Q: The target is a thioesterase domain-containing protein from Corynebacterium, and the binder is a nanobody.

Target sequence: MKFDHLIQKAADAPLTTDELEEFNALNTGFDAALSIRYTHISASGTRAQIHVTDTHLQPMGLVHGGVFTAIAESVGSVAGCCAAGGPVVGVNNNTDFIRSVGAGVIEAEATPIHLGRSTQVWEVHLNHRGNIVARTTLRTLVLDRELGDSG

Starting nanobody: QVQLVESGGALVQPGGSLRLSCAASGFTFSDYIMRWYRQAPGKEREWVATISRSGSGTAYEDSVKGRFTISRDDARNTVYLQMNSLKPEDTAVYYCAKRNIDYDTQTVYSSWGQGTQVTVSS

Predicted complex (target, then binder):
């Protein structure tokens, strides 16, 4: 996990404003391509904002369903890492698409349904202008070591 | 009753080495990740290192990477912190911790030991 020290700090208490800035500045890969900006990170949950751009849109000019799924995966997995005090991987992502979005800001919030020793279940609500637009149940598996760490 | 007892703290010179131990009891040690923290005078307690349940995964705070090594011995219910190339800024009380889950509230919290003092000075 690229954010090891921040995840470990978030496992104790919500990240401070400066720590959130650091976390968001280290954002890379697909999460960076989605322009995910975290506004709260803790072991009890996460919140993020996503400003819709043309790169989020499917050909008809609406946010691609896969974007909602991807946002939920990332937001729920970060919360899972904080709660576990270590890395997690997604096992199942079930996303209901409720309303379409064409522009503006998507607000995502992950909250725990079940925190087990090895398995977690997270609920992620995605909202736009005060209305729910997607809802995800994310199941994660707590790893014993970081992915890609072949030691 | 969960008990965590740290030992091995001492006065050492800069550049020296020290090994801390944390003896654990009152829970199934191999089921839990273990962590080390430290608290310098006038500062908040800060995370130092984490070791996974099997011992194969570790994580370290940036200022100690390459100098400190966390390990565990499940047969002895003990977690260790090997500290090399010690610096004056490593001076602190060192604590081991066990993370717990409150299944009623779906929240996490820590059980702490009493700590062991490490002092690095000339």
């Amino acid at each position: 996990m690229k954010f090891d020290h921040l995840i470990q700090k978030a496992a104790d208490a919500p990240l401070t404003t400066d720590e959130l800035e650091e976390f968001n500045a280290l954002n890379t890969g697909f999460d960076a391509a989605l322009s995910i900006r975290y506004t709260h990170i803790s072991a009890s949950g996460t919140r993020a904002q996503i400003h819709v751009t043309d790169t989020h849109l499917q050909p008809m000019g609406l946010v691609h369903g896969g974007v909602f799924t991807a946002i939920a995966e990332s937001v729920g997995s970060v919360a899972g890492c904080c709660a576990a005090g270590g890395p997690v991987v997604g096992v199942n992502n079930n996303t209901d698409f409720i309303r379409s979005v064409g522009a503006g800001v998507i607000e995502a919030e992950a909250t725990p349904i079940h925190l087990g020793r090895s398995t977690q279940v997270w609920e992620v609500h995605l909202n736009h202008r005060g209305n729910i637009v997607a809802r995800t149940t994310l199941r994660t598996l707590v790893l014993d070591r970081e992915l890609g760490d072949s030691g | 009753q969960v008990q965590l007892v740290e030992s091995g703290g001492a006065l050492v010179q800069p550049g020296g080495s020290l090994r801390l131990s944390c003896a654990a009891s009152g829970f199934t040690f191999s089921d839990y990740i273990m962590r080390w923290y430290r608290q310098a005078p006038g500062k908040e307690r800060e995370w130092v290192a984490t070791i996974s349940r099997s011992g194969s995964g570790t994580a370290y705070e940036d200022s100690v990477k390459g100098r400190f090594t966390i390990s565990r011995d499940d047969a002895r219910n003990t977690v260790y912190l090997q500290m090399n190339s010690l610096k004056p800024e490593d001076t602190a009380v060192y604590y081991c911790a066990k993370r717990n889950i409150d299944y009623d509230t779906q929240t996490v919290y820590s059980s702490w030991g009493q700590g062991t003092q490490v002092t690095v000075s000339s």

Where do they meet?

A: The target's site spans helical residues from Asp4 to Asp12, the Cys82 to Pro87 stretch, a strand and loop from Pro112 to Arg117, and a loop around Asp144. Numbering is sequential along each chain, with no antibody scheme. All structures and binding outcomes here are computed, not measured.

Q: The binder's Ala59, in CDR2, grazes the target's Asp4 and Gln8. What impact does Ala59 to Arg have on binding?

A: Predicted binding strength decreases, so the starting nanobody remains the parent, the design each replacement builds on. No reliable pose emerges to explain the loss.

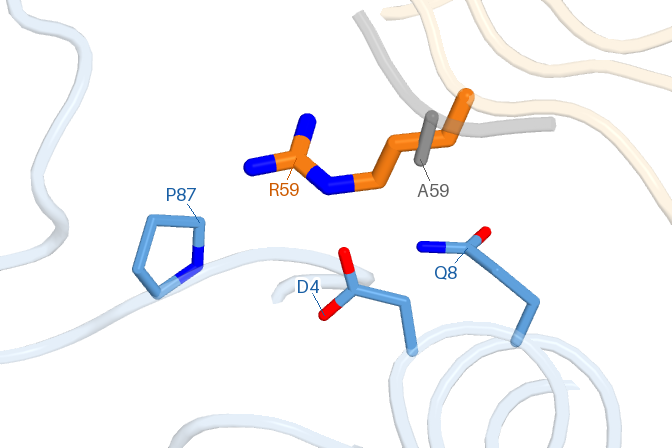
Ala59 to Arg is shown with target Asp4, Gln8 and Pro87, with the old side chain gray, the new one orange and target residues blue. The close-ups each come from a single predicted structure, whose polar contacts are dashed; the text follows the consensus of the predictions, so the two can differ.

Q: Ser54 in CDR2 hydrogen-bonds to target Asp144 through both backbone and side chain. True or false: Ser54 to Phe weakens binding.

A: True, it is predicted to weaken, and serine stays. The pose is uncertain, but a rigid, nonpolar ring may be a poor neighbor for a carboxylate.

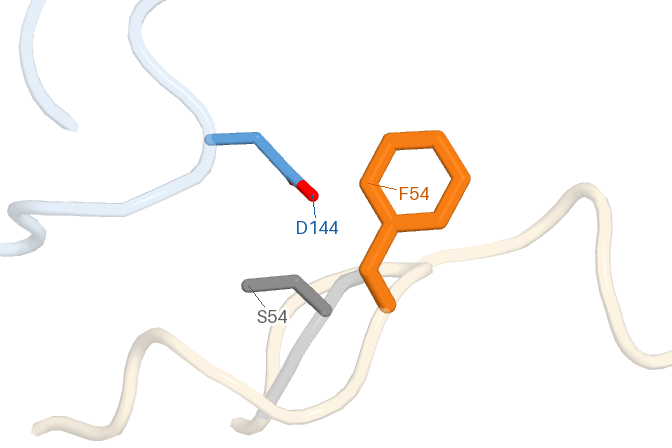
Ser54 to Phe is shown with target Asp144.

Q: Arg99 in CDR3 hydrogen-bonds to the target backbone at Ala11, Cys82 and Ala83, and rests against Ala11. Is binding gained or reduced with Arg99 to His?

A: Gained, by prediction, and this becomes the parent. Histidine keeps the Ala83 bond and lies against target Ala84. Binder Tyr103 and Val108 gain contact with target Leu115 and Ala43, respectively, though binder Arg35 loses its salt bridge to target Asp12, and binder Arg53 its bond to target Ser118. The shorter side chain may let CDR3 settle closer.

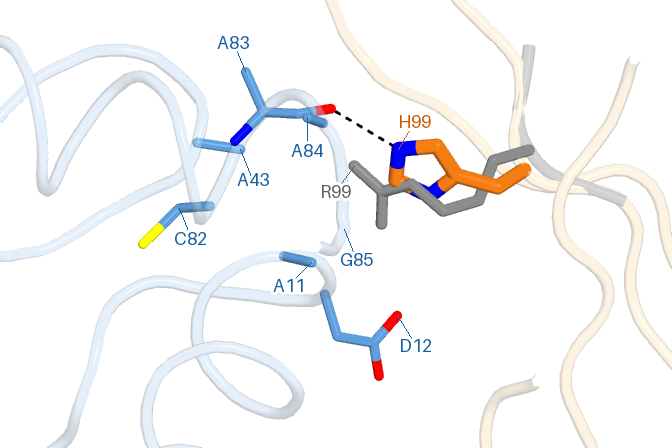
Arg99 to His is shown with target Ala11, Cys82, Ala83 and Ala84.

Q: Gly57 in CDR2 hardly reaches target Asp144, while Gln106 in CDR3 touches target His114 and bonds to the Leu115 backbone. Tighter or looser after Gly57 to Leu with Gln106 to Asn?

A: Tighter, as modelled, and both carry forward. Leu57 nestles against target Pro87, Asp144, Arg145 and Glu146. Asn106 contacts target Pro112 and Leu115 and hydrogen-bonds to the backbone of Ile113 and Leu115. Binder Ala59 also meets target Asp4. Leucine plausibly fills empty space while the shorter amide matches the strand, but their contributions cannot be separated here.

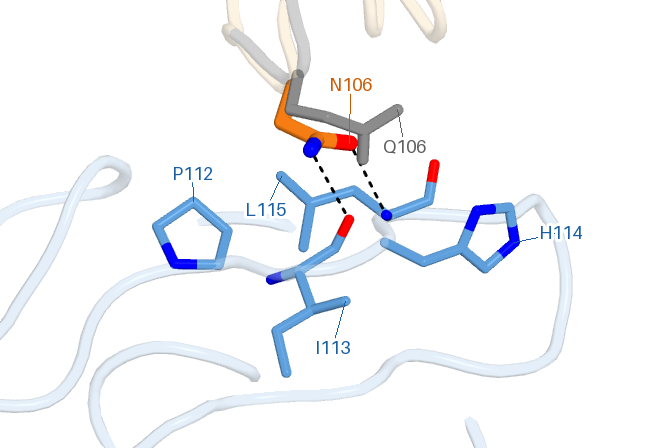
Gln106 to Asn is shown with target Pro112 through Leu115.

Q: Ile101 in CDR3 leans on target Leu115. Is Ile101 to Val an improvement over the parent?

A: No, it is a predicted step backward, so isoleucine stays. Valine still touches Leu115, while binder Ala59 loses target Asp4. A smaller side chain may bury less nonpolar surface, though the contacts leave the cause unclear.

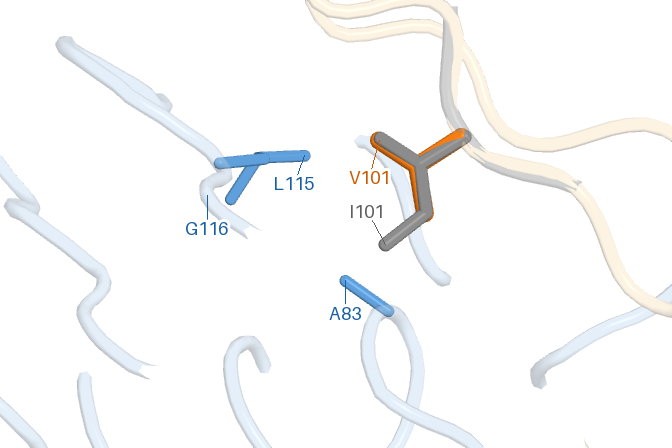
Ile101 to Val is shown with target Ala83, Leu115 and Gly116.

Q: Binder Ser54 still has its hydrogen bonds to target Asp144. What's the likely effect of Ser54 to Arg?

A: No real change in predicted binding, and the parent stands. Arginine keeps the backbone bond and trades the side-chain bond for packing against Asp144, without a salt bridge. Binder Ala59 loses target Asp4. A flexible, polar side chain seems tolerated where phenylalanine is not.

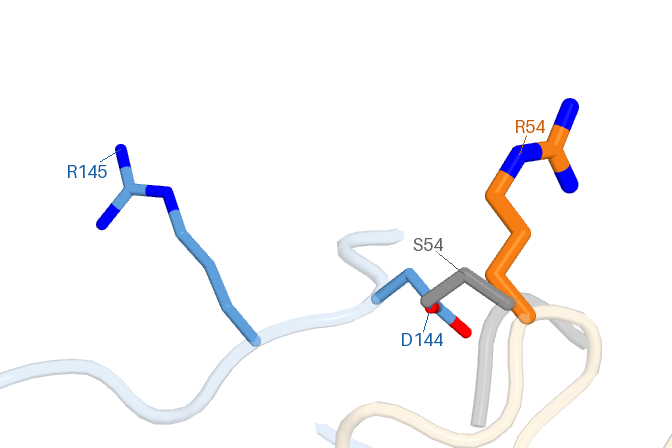
Ser54 to Arg is shown with target Asp144 and Arg145.

Q: In CDR2, Thr50 touches and hydrogen-bonds to target Gln8, and Leu57 covers target Pro87 and Asp144 to Glu146. How does Thr50 to Glu with Leu57 to Tyr affect binding?

A: Computed binding strength drops sharply, and neither is kept. There is no dependable pose. Burying a charge near Gln8 or crowding the loop with a ring could each be responsible.

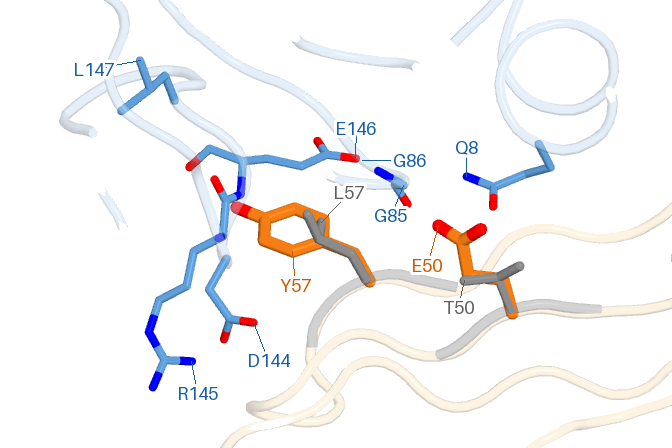
Leu57 to Tyr and Thr50 to Glu are laid onto the parent's pose, with target Gln8 and Asp144 through Leu147.

Q: Also in CDR2, Ser52 hydrogen-bonds to target Asp144, while Ser56 bonds to that residue's backbone and touches target Arg145. True or false: Ser52 to Lys with Ser56 to Leu makes a weaker binder.

A: True, it is predicted to be far weaker, so both serines stay. The complex cannot be placed with confidence. Larger side chains may disrupt the close hydrogen bonding around Asp144, but neither can be blamed alone.

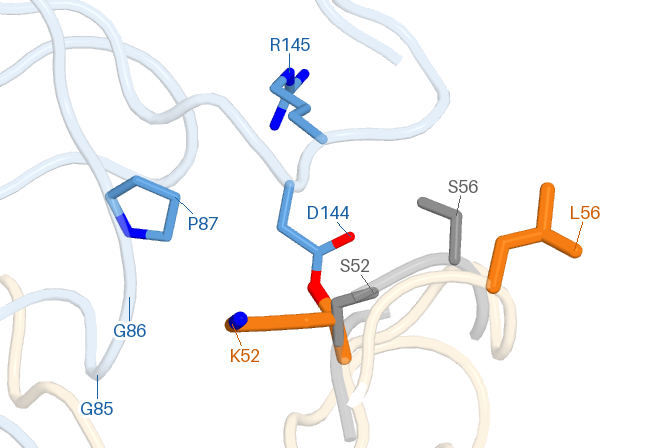
Ser52 to Lys and Ser56 to Leu are shown with target Pro87, Asp144 and Arg145.

Q: Is binding gained or reduced when only binder Ser52, with its bond to target Asp144, changes to Arg?

A: Reduced, in the prediction, and the parent is retained. Arginine forms a salt bridge with Asp144 and bonds to the target backbone at Ala84, Gly85 and Leu143. However, binder Arg53 and Ser54 lose their backbone bonds to Asp144, and binder Thr50 its packing against target Gln8. Making room for arginine apparently costs more than the salt bridge returns.

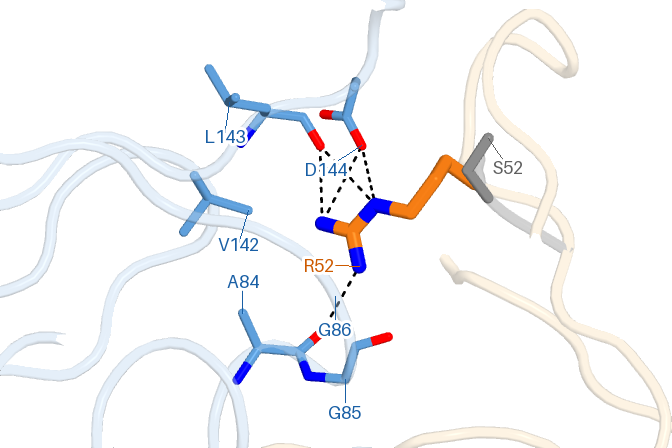
Ser52 to Arg is shown with target Ala84, Gly85, Leu143 and Asp144.

Q: Binder Leu57 lies across target Pro87 and Asp144 to Glu146. Tighter or looser after Leu57 to Asp?

A: Looser, as computed, so leucine stays. Aspartate gives up those contacts and touches target Phe3 instead, and binder Ala59 loses target Asp4. Its charge is probably unwelcome beside Asp144 and Glu146, and it offers less nonpolar surface.

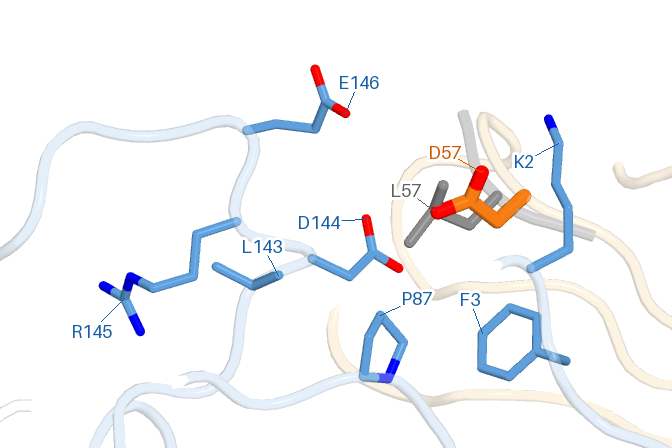
Leu57 to Asp is shown with target Phe3, Pro87, Asp144 and Glu146.

Q: Arg35 in CDR1 hydrogen-bonds to target Gln8, and binder Asn106 holds the target strand at Pro112, Ile113 and Leu115. Does Arg35 to Ser with Asn106 to Thr improve on the parent?

A: No, it is a large predicted step backward, and both are dropped. No trustworthy pose results. Either shorter side chain might fail to reach its hydrogen-bond partners.

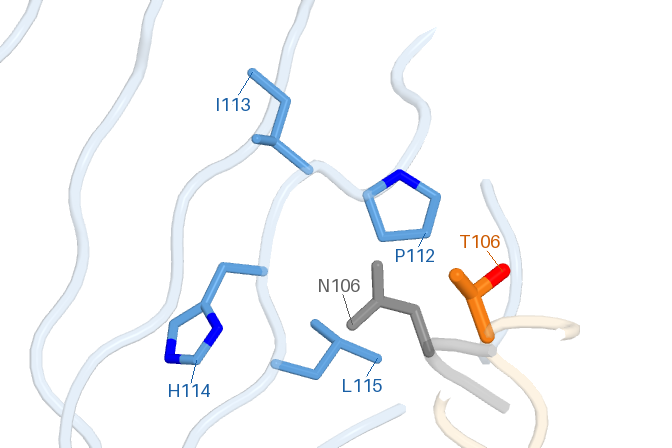
Asn106 to Thr is laid onto the parent's pose, with target Pro112 through Leu115.

Q: In the parent, Ala59 rests against target Asp4. What's the likely effect of Ala59 to Tyr?

A: A large gain in predicted binding, making this the parent. Tyrosine lies against target Asp4 and Gln8. In the binder framework, Trp47 gains contact with target Lys9, while Tyr37 loses its hydrogen bond to target Asp12. The ring probably covers helix surface that alanine cannot, with a flat shape the flexible, charged arginine matches less well.

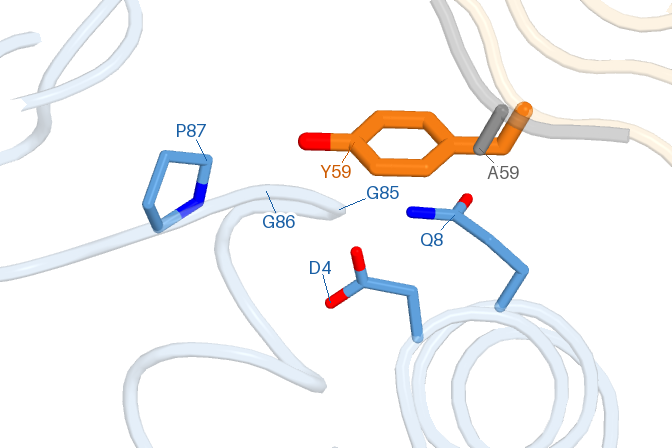
Ala59 to Tyr is shown with target Asp4, Gln8 and Pro87.

Q: Binder Asn106 now touches target Pro112, His114 and Leu115 and bonds to the Ile113 and Leu115 backbone. What impact does Asn106 to Gly have?

A: Predicted binding strength falls steeply, and asparagine stays. Glycine only brushes Leu115 and the strand hydrogen bonds vanish, suggesting that the amide is an anchor.

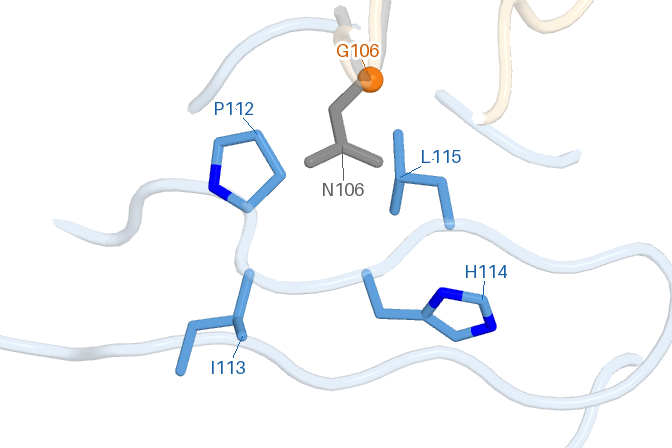
Asn106 to Gly is shown with target Pro112 through Leu115.

Q: Val108 in CDR3 sits against target Ala43 and Ala83. True or false: Val108 to Ala weakens binding.

A: True, modelled binding is much weaker, so valine is retained. Alanine merely skims target Ala11, Ala43 and Ala83, probably leaving a nonpolar hollow underfilled. Binder Trp47 and Asn106 also lose target Lys9 and His114, respectively, and a new salt bridge from binder Arg53 to target Asp144 does not compensate.

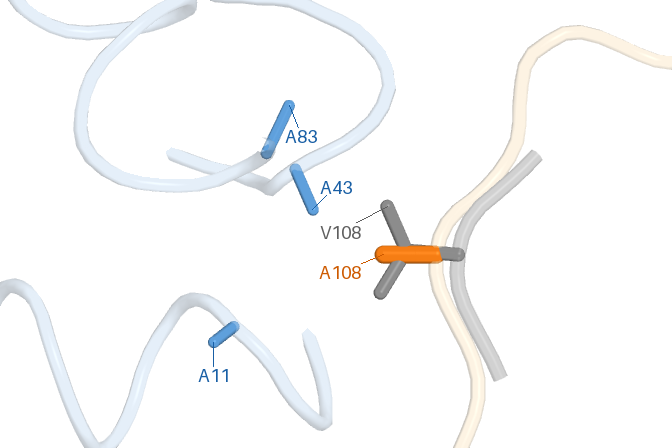
Val108 to Ala is shown with target Ala11, Ala43 and Ala83.

Q: Returning to binder Asn106 and its bonds to the target strand, is binding gained or reduced with Asn106 to Tyr?

A: Reduced, by prediction, leaving the parent unchanged. Tyrosine spreads over target Pro112 through Leu115 without the backbone bonds. Binder Tyr103 loses target Gly116, while binder Arg53 gains the salt bridge to target Asp144. Packing seems only a partial substitute for the amide's hydrogen bonds.

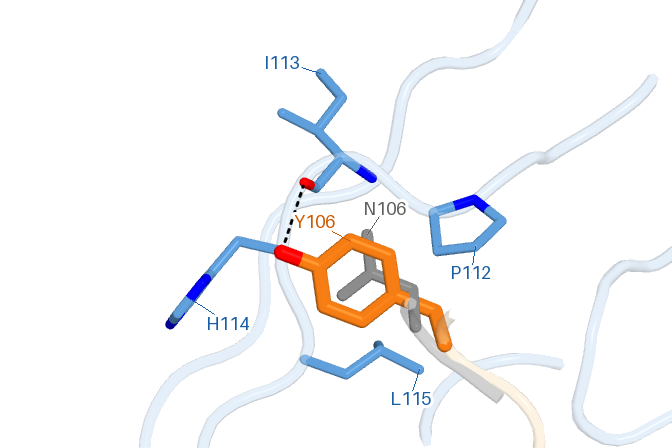
Asn106 to Tyr is shown with target Pro112 through Leu115.

Q: Binder Tyr59 covers target Asp4 and Gln8. Tighter or looser after Tyr59 to Trp?

A: Looser is the prediction, so tyrosine stays. Tryptophan keeps both contacts, hydrogen-bonds to Asp4 and reaches target Gly86 and Pro87. These added contacts do not explain the loss, though the larger ring may fit with some strain.

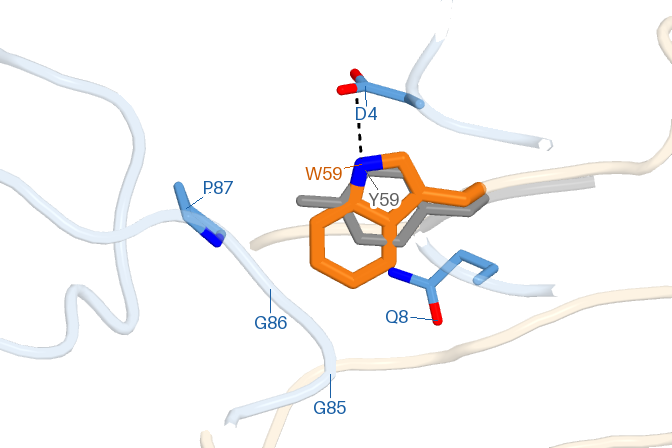
Tyr59 to Trp is shown with target Asp4, Gln8, Gly86 and Pro87.

Q: Binder Leu57 meets target Pro87 and the Asp144 loop, and binder Tyr59 meets target Asp4 and Gln8. Is Leu57 to Gly with Tyr59 to Ala an improvement?

A: No, predicted binding takes a big step backward, and neither is kept. Glycine scarcely reaches the loop, and alanine only grazes Asp4 and Gln8. This suggests that the pair's packing matters, without showing each one's share.

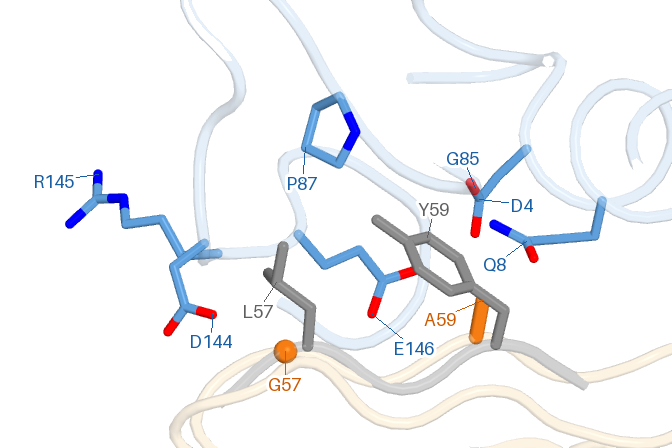
Leu57 to Gly and Tyr59 to Ala are shown with target Asp4, Gln8, Pro87 and Asp144 through Glu146.

Q: Which design is best overall?

A: The one carrying Gly57 to Leu, Ala59 to Tyr, Arg99 to His and Gln106 to Asn. It is predicted to bind far better than the start, with a confidently modelled interface.

Its sequence: QVQLVESGGALVQPGGSLRLSCAASGFTFSDYIMRWYRQAPGKEREWVATISRSGSLTYYEDSVKGRFTISRDDARNTVYLQMNSLKPEDTAVYYCAKHNIDYDTNTVYSSWGQGTQVTVSS

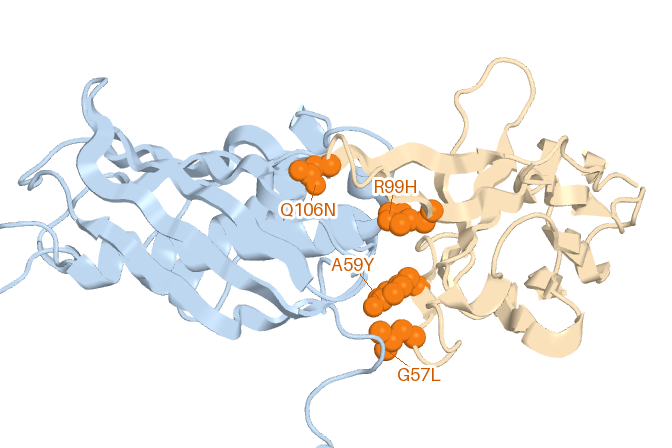
The whole final complex is shown with the target pale blue, the binder pale orange and side chains that differ from the start as orange spheres.

Q: What does this target want from a binder?

A: In CDR3, the predictions favor histidine at 99 beside target Ala83 and Ala84, and asparagine at 106 to bond with the target strand's backbone. They also favor branched nonpolar side chains: Ile101 against target Leu115, and Val108 against target Ala43 and Ala83.

In CDR2, they favor leucine at 57 across target Pro87 and the Asp144 loop, and tyrosine at 59 on the target helix. Small polar residues suit positions 52, 54 and 56, although 54 tolerates arginine. Binder Arg35 and Thr50, which bond to target Gln8, look worth keeping, though like Ser56 they change only in pairs.

The predictions disfavor long, charged side chains at 52, phenylalanine at 54, aspartate at 57, arginine or tryptophan at 59, losing the amide at 106, and shrinking 101 or 108. Added contacts alone are a poor guide, especially when they displace existing hydrogen bonds.